The binding site on this anti-sigma factor antagonist from Balneolales poses a problem of mixed chemistry. Its helices and loops place leucines, phenylalanines and an isoleucine among serines and charged side chains, so a binder has to cover nonpolar surface without stranding the polar groups beside it. The binding effects described here, like the structures, are predicted by computation rather than measured.

Target sequence: MKLDLQQNEDYALLTPHASKLDSTVAPDLKSNIILLGNTFDTGGLIINLENVEFADSSGLSALLLAFRMYRDSGRTLVLCCLQERVQKLLDISQLTNSFIIKERLDEAIEVFTAYESDDDEDADDDDDF

Starting binder: SKEDKIDVVEIVADILAGMENSLDEVKERGVSDKKEFKEQFSSEVIPFAEELLGGEKNEKKKKRIIKIISAFYEYIIDEKFNQ

Modelled complex:
Amino acid sequence: MKLDLQQNEDYALLTPHASKLDSTVAPDLKSNIILLGNTFDTGGLIINLENVEFADSSGLSALLLAFRMYRDSGRTLVLCCLQERVQKLLDISQLTNSFIIKERLDEAIEVFTAYESDDDEDADDDDDF
Amino acid sequence: SKEDKIDVVEIVADILAGMENSLDEVKERGVSDKKEFKEQFSSEVIPFAEELLGGEKNEKKKKRIIKIISAFYEYIIDEKFNQ
Repeated sequence: MKLDLQQNEDYALLTPHASKLDSTVAPDLKSNIILLGNTFDTGGLIINLENVEFADSSGLSALLLAFRMYRDSGRTLVLCCLQERVQKLLDISQLTNSFIIKERLDEAIEVFTAYESDDDEDADDDDDF
Repeated sequence: SKEDKIDVVEIVADILAGMENSLDEVKERGVSDKKEFKEQFSSEVIPFAEELLGGEKNEKKKKRIIKIISAFYEYIIDEKFNQ
């Protein structure tokens, strides 16, 4: 399976090139997720699904593997650029609220850089006054 | 509720992994009719899901999970057989 992998100190970014996440590509996707999660101690993973038009149970299983792996290690998983059919899959499976989903890649990146933003912690202390 | 949501995701993941194997087996047997495929699903995948849920005491949660699996199955079948 062709994919792009980028990483920095804040996150890893995985961009599958397959148009369908099915049994022909899901094992390679899972292997890359496992490698990233075990090799790099970054704050999280972004999976950019911009090329993916459809996913079956094998593809969904790979996304759930990423979810469990990053949740269990206290790290963050973000999915972005979901096309209509993949979004529909998550909606009918009632998994949409289990994932952090952003429409655009730059929004997904902001999840890992927003800690440096000016809105640092909603000012709970400010509300006291 | 947050714990229940995480539990549901994990159970769904296990069932969906089993569904892939079941769908491949039915297709290998030469089933090409969507209606016949749905019947095979009910005879193979639903009992598998119910067995995995046998330890779950929350009947509403079990019914919800089965409903999700059924909706997912319909979605996948529409994509695989109507292309």

The starting design, a helical minibinder of 83 residues, has no reliably modelled position on the target. All mutations are in the binder, and each mutant is compared with the parent sequence, the best design up to that point.

## Mutant 1: A13I+E20D

The binder with A13I+E20D is predicted to outbind the parent sequence, and it takes over that role. A defined complex appears, with I13 on the binder's first helix resting against target L60 and S61, while D20 finds no stable partner. The larger nonpolar side chain plausibly supplies an anchor that alanine cannot, although neither mutation is tested alone.

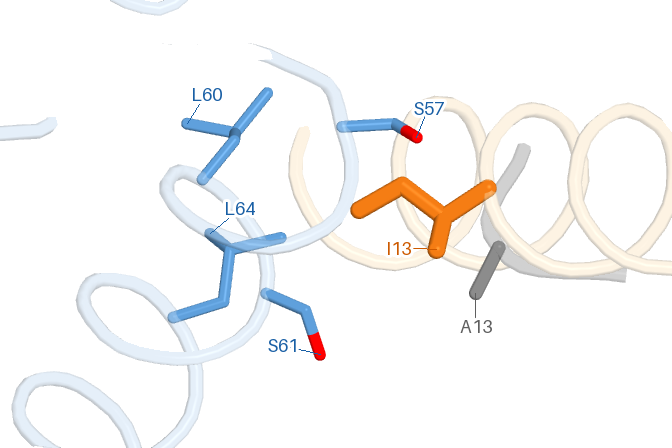
A13I near target S57, L60, S61 and L64, with the earlier binder overlaid on the new pose and, as in every close-up, the old side chain gray, the new one orange and the target blue. The close-ups each come from a single predicted structure, whose polar contacts are dashed; only those that persist from model to model count as bonds in the text.

## Mutant 2: E3Q+I68V+A71P+Y75M

When introduced into this binder, E3Q+I68V+A71P+Y75M severely impairs predicted binding. No reliable complex remains. In the parent sequence, E3 pairs with target R71, and on the third helix I68 and A71 touch target Q94 and I92, respectively. Y75 lies against target F54, A55, K88, L89 and I92 and hydrogen-bonds to the backbone of A55 and R85. Losing this tyrosine and putting proline into a helix are both plausible causes.

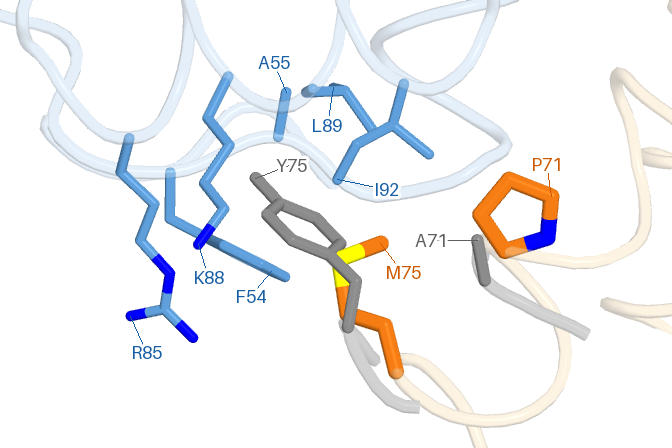
Y75M and A71P with target F54, A55, R85, L89 and I92.

## Mutant 3: K5M+F72Y

Predicted affinity following K5M+F72Y turns out higher, and both mutations are carried forward. K5 only grazes target Q94, L95 and S98, whereas M5 settles against Q94. F72 contacts target S57, L60 and L89; Y72 trades L60 for D56 and adds a hydrogen bond to the S57 backbone. Tyrosine may suit this boundary between nonpolar and polar surface. Elsewhere, binder I13 reaches target L64, and binder E3 loses its salt bridge to target R71.

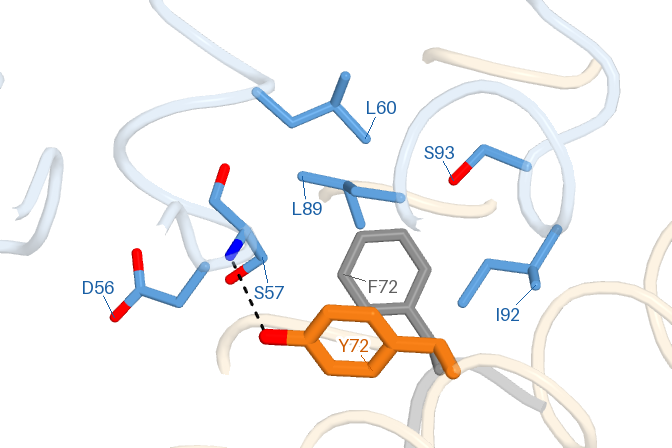
F72Y with target D56, S57, L60 and L89.

## Mutant 4: I68D+A71L+E79R

The binder with I68D+A71L+E79R is predicted to fall far short of the parent sequence. Its placement on the target becomes uncertain. E79 lies on target F54 and forms salt bridges with K20 and R85, which would probably repel an arginine. I68D also puts a charge where isoleucine meets target S93 and Q94, and A71L adds bulk against target I92.

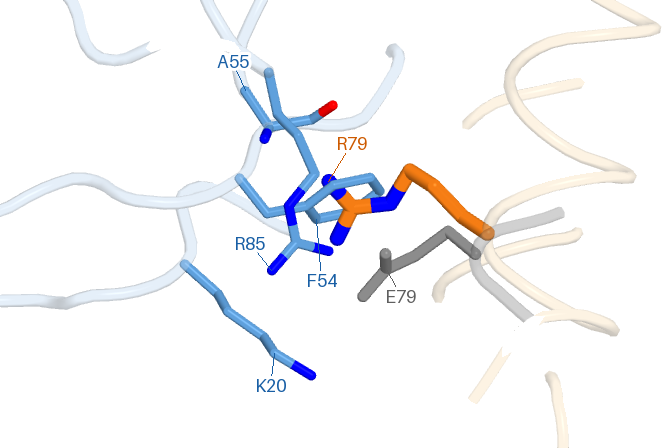
E79R, overlaid on the earlier pose, with target K20, F54 and R85.

## Mutant 5: I6V+Y75S

Introducing I6V+Y75S sharply weakens predicted binding. The model no longer settles on a complex. Both mutations shrink interface side chains: I6 contacts target F67 and R68, while Y75 covers target F54, K88, L89 and I92. Serine is the more drastic change, since it keeps a hydroxyl but is probably too short to cover that surface or reach the A55 backbone.

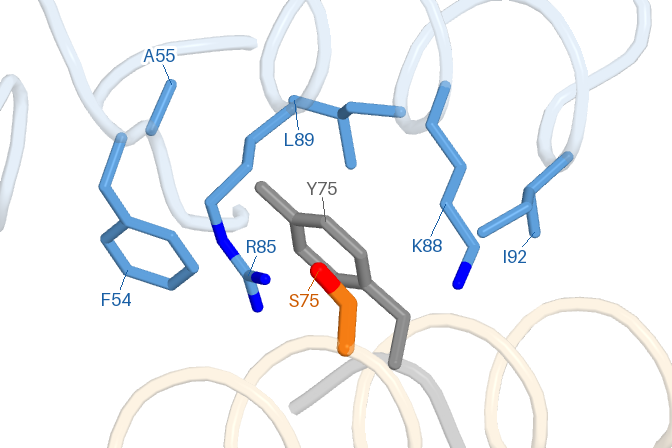
Y75S with target F54, A55, K88, L89 and I92.

## Mutant 6: K2Y+Y72S+I76K+Q83M

Computed affinity after K2Y+Y72S+I76K+Q83M is much lower. No dependable pose is found. Binder K2, I76 and Q83 have little or no target contact in the parent sequence, so suspicion falls on Y72S, which removes the ring lying against target D56, S57 and L89. Lysine at 76, near target F54, may add to the cost.

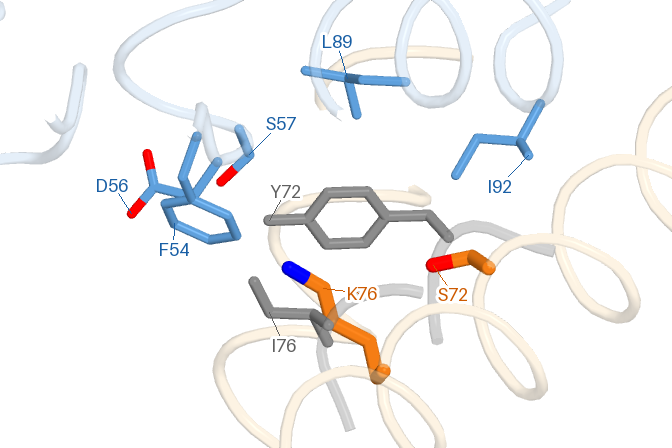
Y72S and I76K with target F54, D56, S57 and L89.

## Mutant 7: K2V+K67R+Y75I+E79K

The binder with K2V+K67R+Y75I+E79K is expected to underperform the parent sequence by a wide margin. It lacks a well-defined pose. Binder K2 has no lasting contact, and K67 only brushes target Q94. The likelier causes are isoleucine at 75, which lacks both the ring and the hydrogen bond to target A55, and lysine at 79, which brings positive charge toward target K20 and R85.

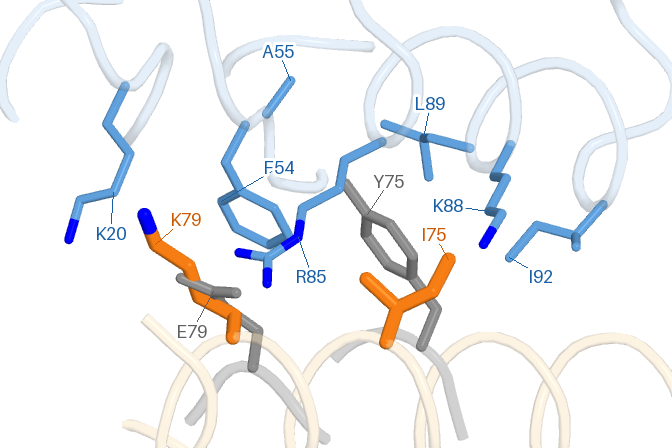
Y75I and E79K with target K20, F54, A55, R85 and I92.

## Mutant 8: K2E+N58S+Y75D

In this binder, K2E+N58S+Y75D greatly impairs predicted binding. Again, no reliable complex emerges. Neither K2 nor the binder's loop residue N58 holds a target contact, which points to Y75D. A short carboxylate is probably a poor replacement for a ring lying on target F54, L89 and I92.

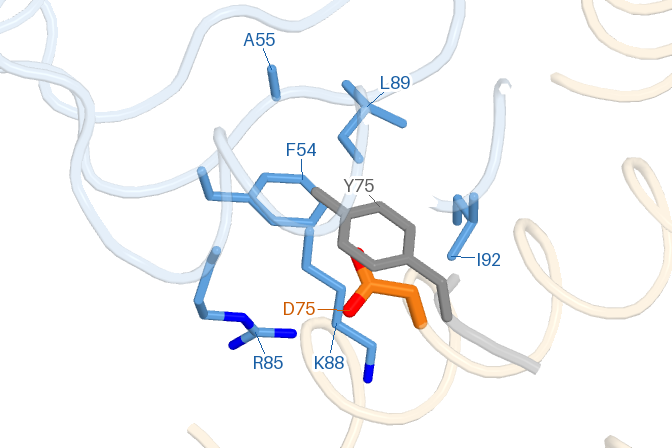
Y75D with target F54, A55, L89 and I92.

## Mutant 9: E10V+I13Q+L16K+I68L

Predicted affinity following E10V+I13Q+L16K+I68L comes out lower. The binder shifts, and positions 10, 13 and 16 all disengage. E10 gives up its salt bridge to target R68, I13 its contact with target L60, S61 and L64, and L16 its contact with target S57. L68 keeps target Q94 but loses S93. Polar side chains at 13 and 16 may loosen the first helix, and the shift also brings binder K2 close to the like charge of target R71.

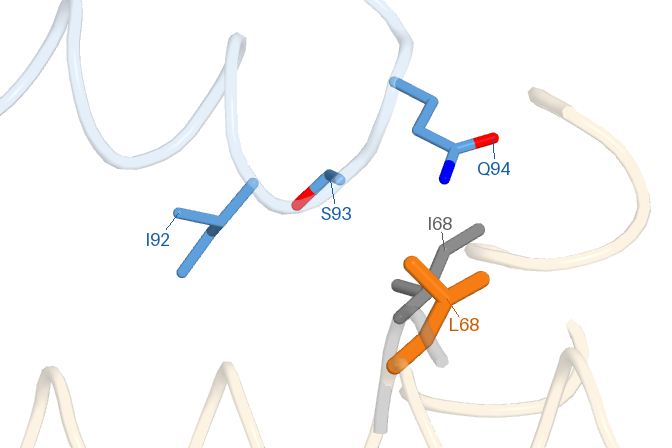
I68L with target I92, S93 and Q94.

## Mutant 10: I13F+I76W

The binder with I13F+I76W is predicted to bind far more weakly than the parent sequence. It cannot be placed with confidence. I13 fits against target L60, S61 and L64, while I76 just skims target F54 and D56. Large, rigid rings may crowd either location, but the two effects cannot be separated.

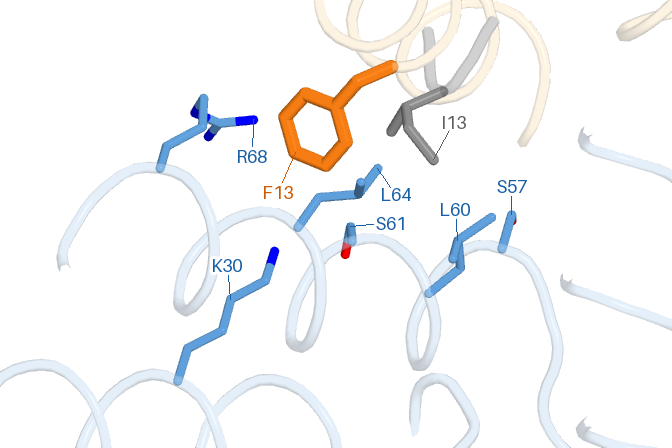
I13F with target S57, L60, S61 and L64.

## Mutant 11: I6L+V9L+I76L+E79L

Once introduced, I6L+V9L+I76L+E79L greatly improves predicted binding, and this mutant becomes the parent sequence. L79 gives up the glutamate's salt bridges to target K20 and R85 and lies against F54 and R85 instead. Covering this surface may be worth more than pairing with its exposed charges. L9 retains the valine's contacts with target L64 and L95, L6 loses target F67 and only grazes R68, and L76 has no stable contact.

Elsewhere, binder V12 gains target S93, D20 hydrogen-bonds to the target's S57 backbone, and Y75 gains target R85. Binder I68 loses target S93, and Y72 its packing on target D56 and S57. The improvement cannot be assigned to one mutation.

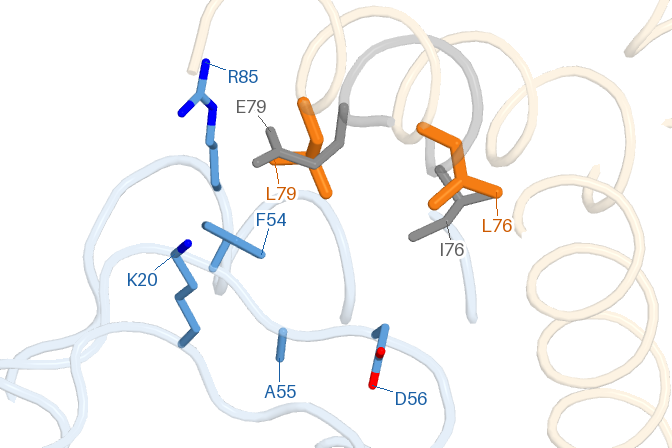
E79L and I76L with target K20, F54, D56 and R85.

## Mutant 12: L16Q+A17T+R64L+N82Y

Modelled affinity after L16Q+A17T+R64L+N82Y proves much lower. Q16 exchanges the leucine's contact with target S57 for a hydrogen bond to S93. Binder R64L keeps contact with target Q94 but forfeits a hydrogen bond to it, and binder D78 loses its salt bridge to target R85. T17 still grazes target S57, and Y82 preserves the backbone hydrogen bond to R85. The losses may add up, but they do not clearly explain so large a drop.

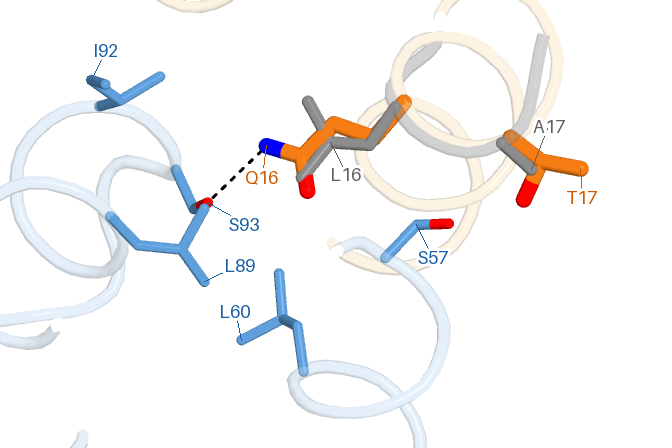
L16Q and A17T with target S57, L60 and S93.

## Mutant 13: L6M+S22K+D24K

The binder with L6M+S22K+D24K is predicted to outbind the parent sequence and replaces it. Where L6 only grazes target R68, M6 lies against target L64, F67, R68 and R71, although binder I13 loses target L64. Flexible methionine seems well suited to nestling among these nonpolar groups and arginine stems. Positions 22 and 24 make no lasting contact before or after, but their added positive charge could still contribute.

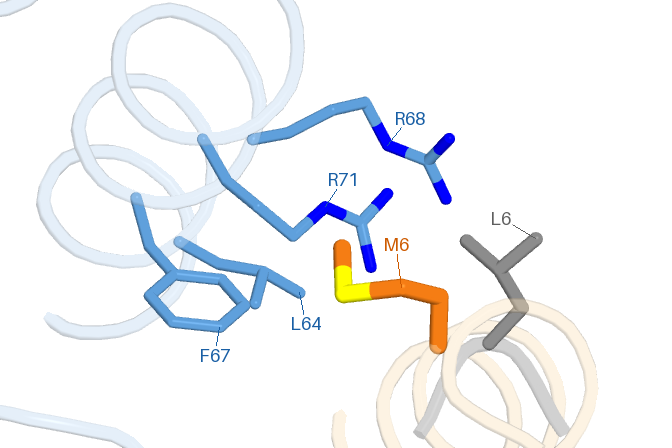
L6M with target L64, F67, R68 and R71.

## Mutant 14: K2E+M6I+N58S+L79E

When made in this binder, K2E+M6I+N58S+L79E impairs predicted binding. I6 keeps only target F67 from the methionine's contacts. E79 restores the salt bridges to target K20 and R85, but binder D78 loses its own to R85. E2 gains a hydrogen bond to target S98, and binder S58 stays off the interface. The new polar contacts apparently fail to compensate for reduced nonpolar coverage. Because K2E and N58S leave a defined complex here, Y75D looks all the more responsible in mutant 8.

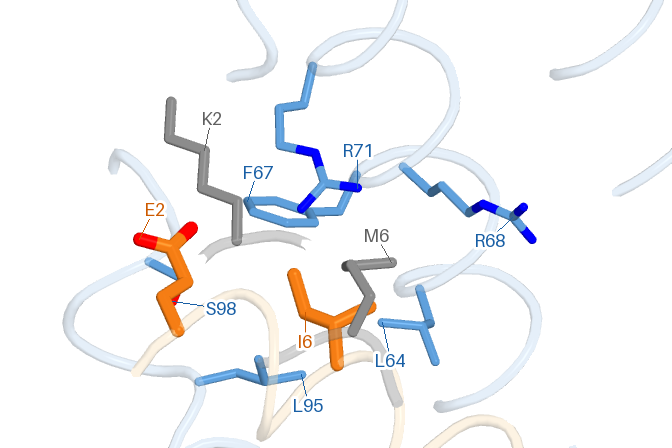
M6I and K2E with target L64, F67, R68, R71 and S98.

## Mutant 15: K2M+A71K

Predicted affinity following K2M+A71K turns out lower. M2 rests on target R71, which the lysine only brushes, K71 keeps the alanine's contact with target I92, and binder I68 gains target Q94. These contacts do not explain the decline, though a charge beside nonpolar I92 may be costly.

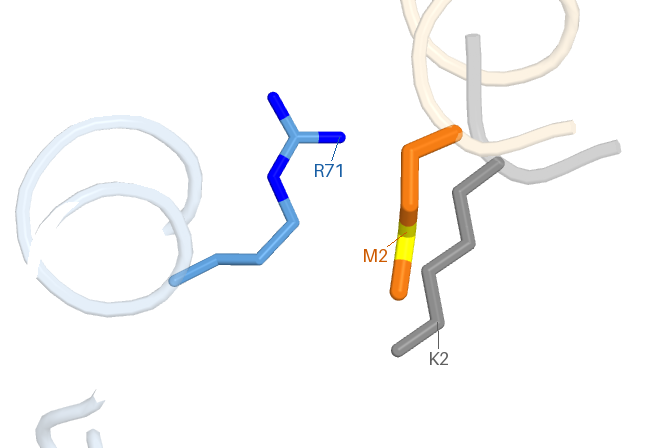
K2M with target R71.

## Mutant 16: D20F+Y75F+N82L

The binder with D20F+Y75F+N82L is predicted to underperform the parent sequence badly. No reliable complex remains. Binder D20, despite sitting near the like charge of target D56, hydrogen-bonds to the side chain and backbone of target S57, which a phenylalanine side chain cannot do. Y75F removes the hydroxyl that presumably bonds to the target's A55 backbone. N82 bonds to target R85 through its backbone, so N82L may matter less, but no mutation is isolated.

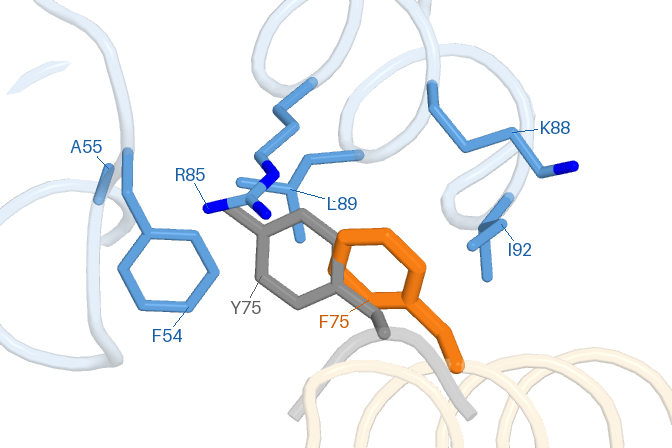
Y75F with target F54, A55, R85, L89 and I92.

## What the target wants from a binder

The best design is mutant 13, which has a confidently modelled interface and is predicted to bind far better than the start. It carries K5M+I6M+V9L+A13I+E20D+S22K+D24K+F72Y+I76L+E79L.

Final binder: SKEDMMDVLEIVIDILAGMDNKLKEVKERGVSDKKEFKEQFSSEVIPFAEELLGGEKNEKKKKRIIKIISAYYEYLIDLKFNQ

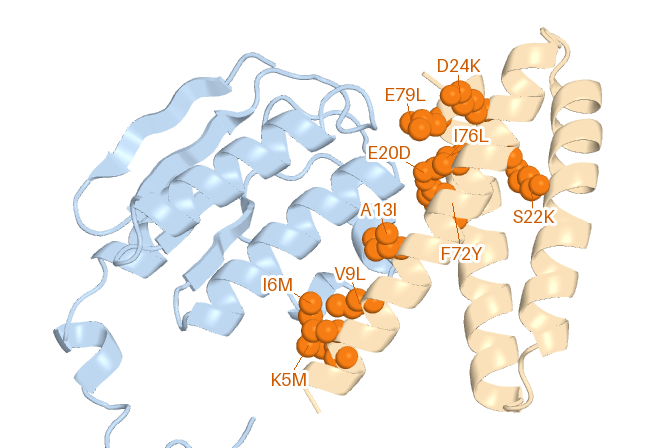
The final complex, with the target pale blue, the binder pale orange and side chains that differ from the start as orange spheres.

On the binder's first helix, the predictions favor a stripe of aliphatic side chains. M6 covers target L64, F67, R68 and R71, L9 meets target L64 and L95, V12 meets target S93, I13 meets target L60 and S61, and L16 meets target S57. The stripe ends in polar D20, which hydrogen-bonds to target S57.

On the third helix, they favor tyrosines at 72 and 75 over target L89 and I92, small A71 against I92, and nonpolar L79 on target F54 and R85. Y75, which also bonds to the target's A55 backbone, appears especially important, since every mutant replacing it loses its pose, even with phenylalanine. Polar contacts flank this core: binder R64 bonds to target Q94, while binder D78 and the N82 backbone hold target R85.

Because the mutations come in groups, preferences at single positions remain inferences. The predictions argue against replacing Y75, shrinking Y72, putting polar residues at 13 or 16, and placing large rings at 13 or 76. They also disfavor proline or larger side chains at 71 and positive charge at 79, and they give no support to trading nonpolar coverage for extra salt bridges.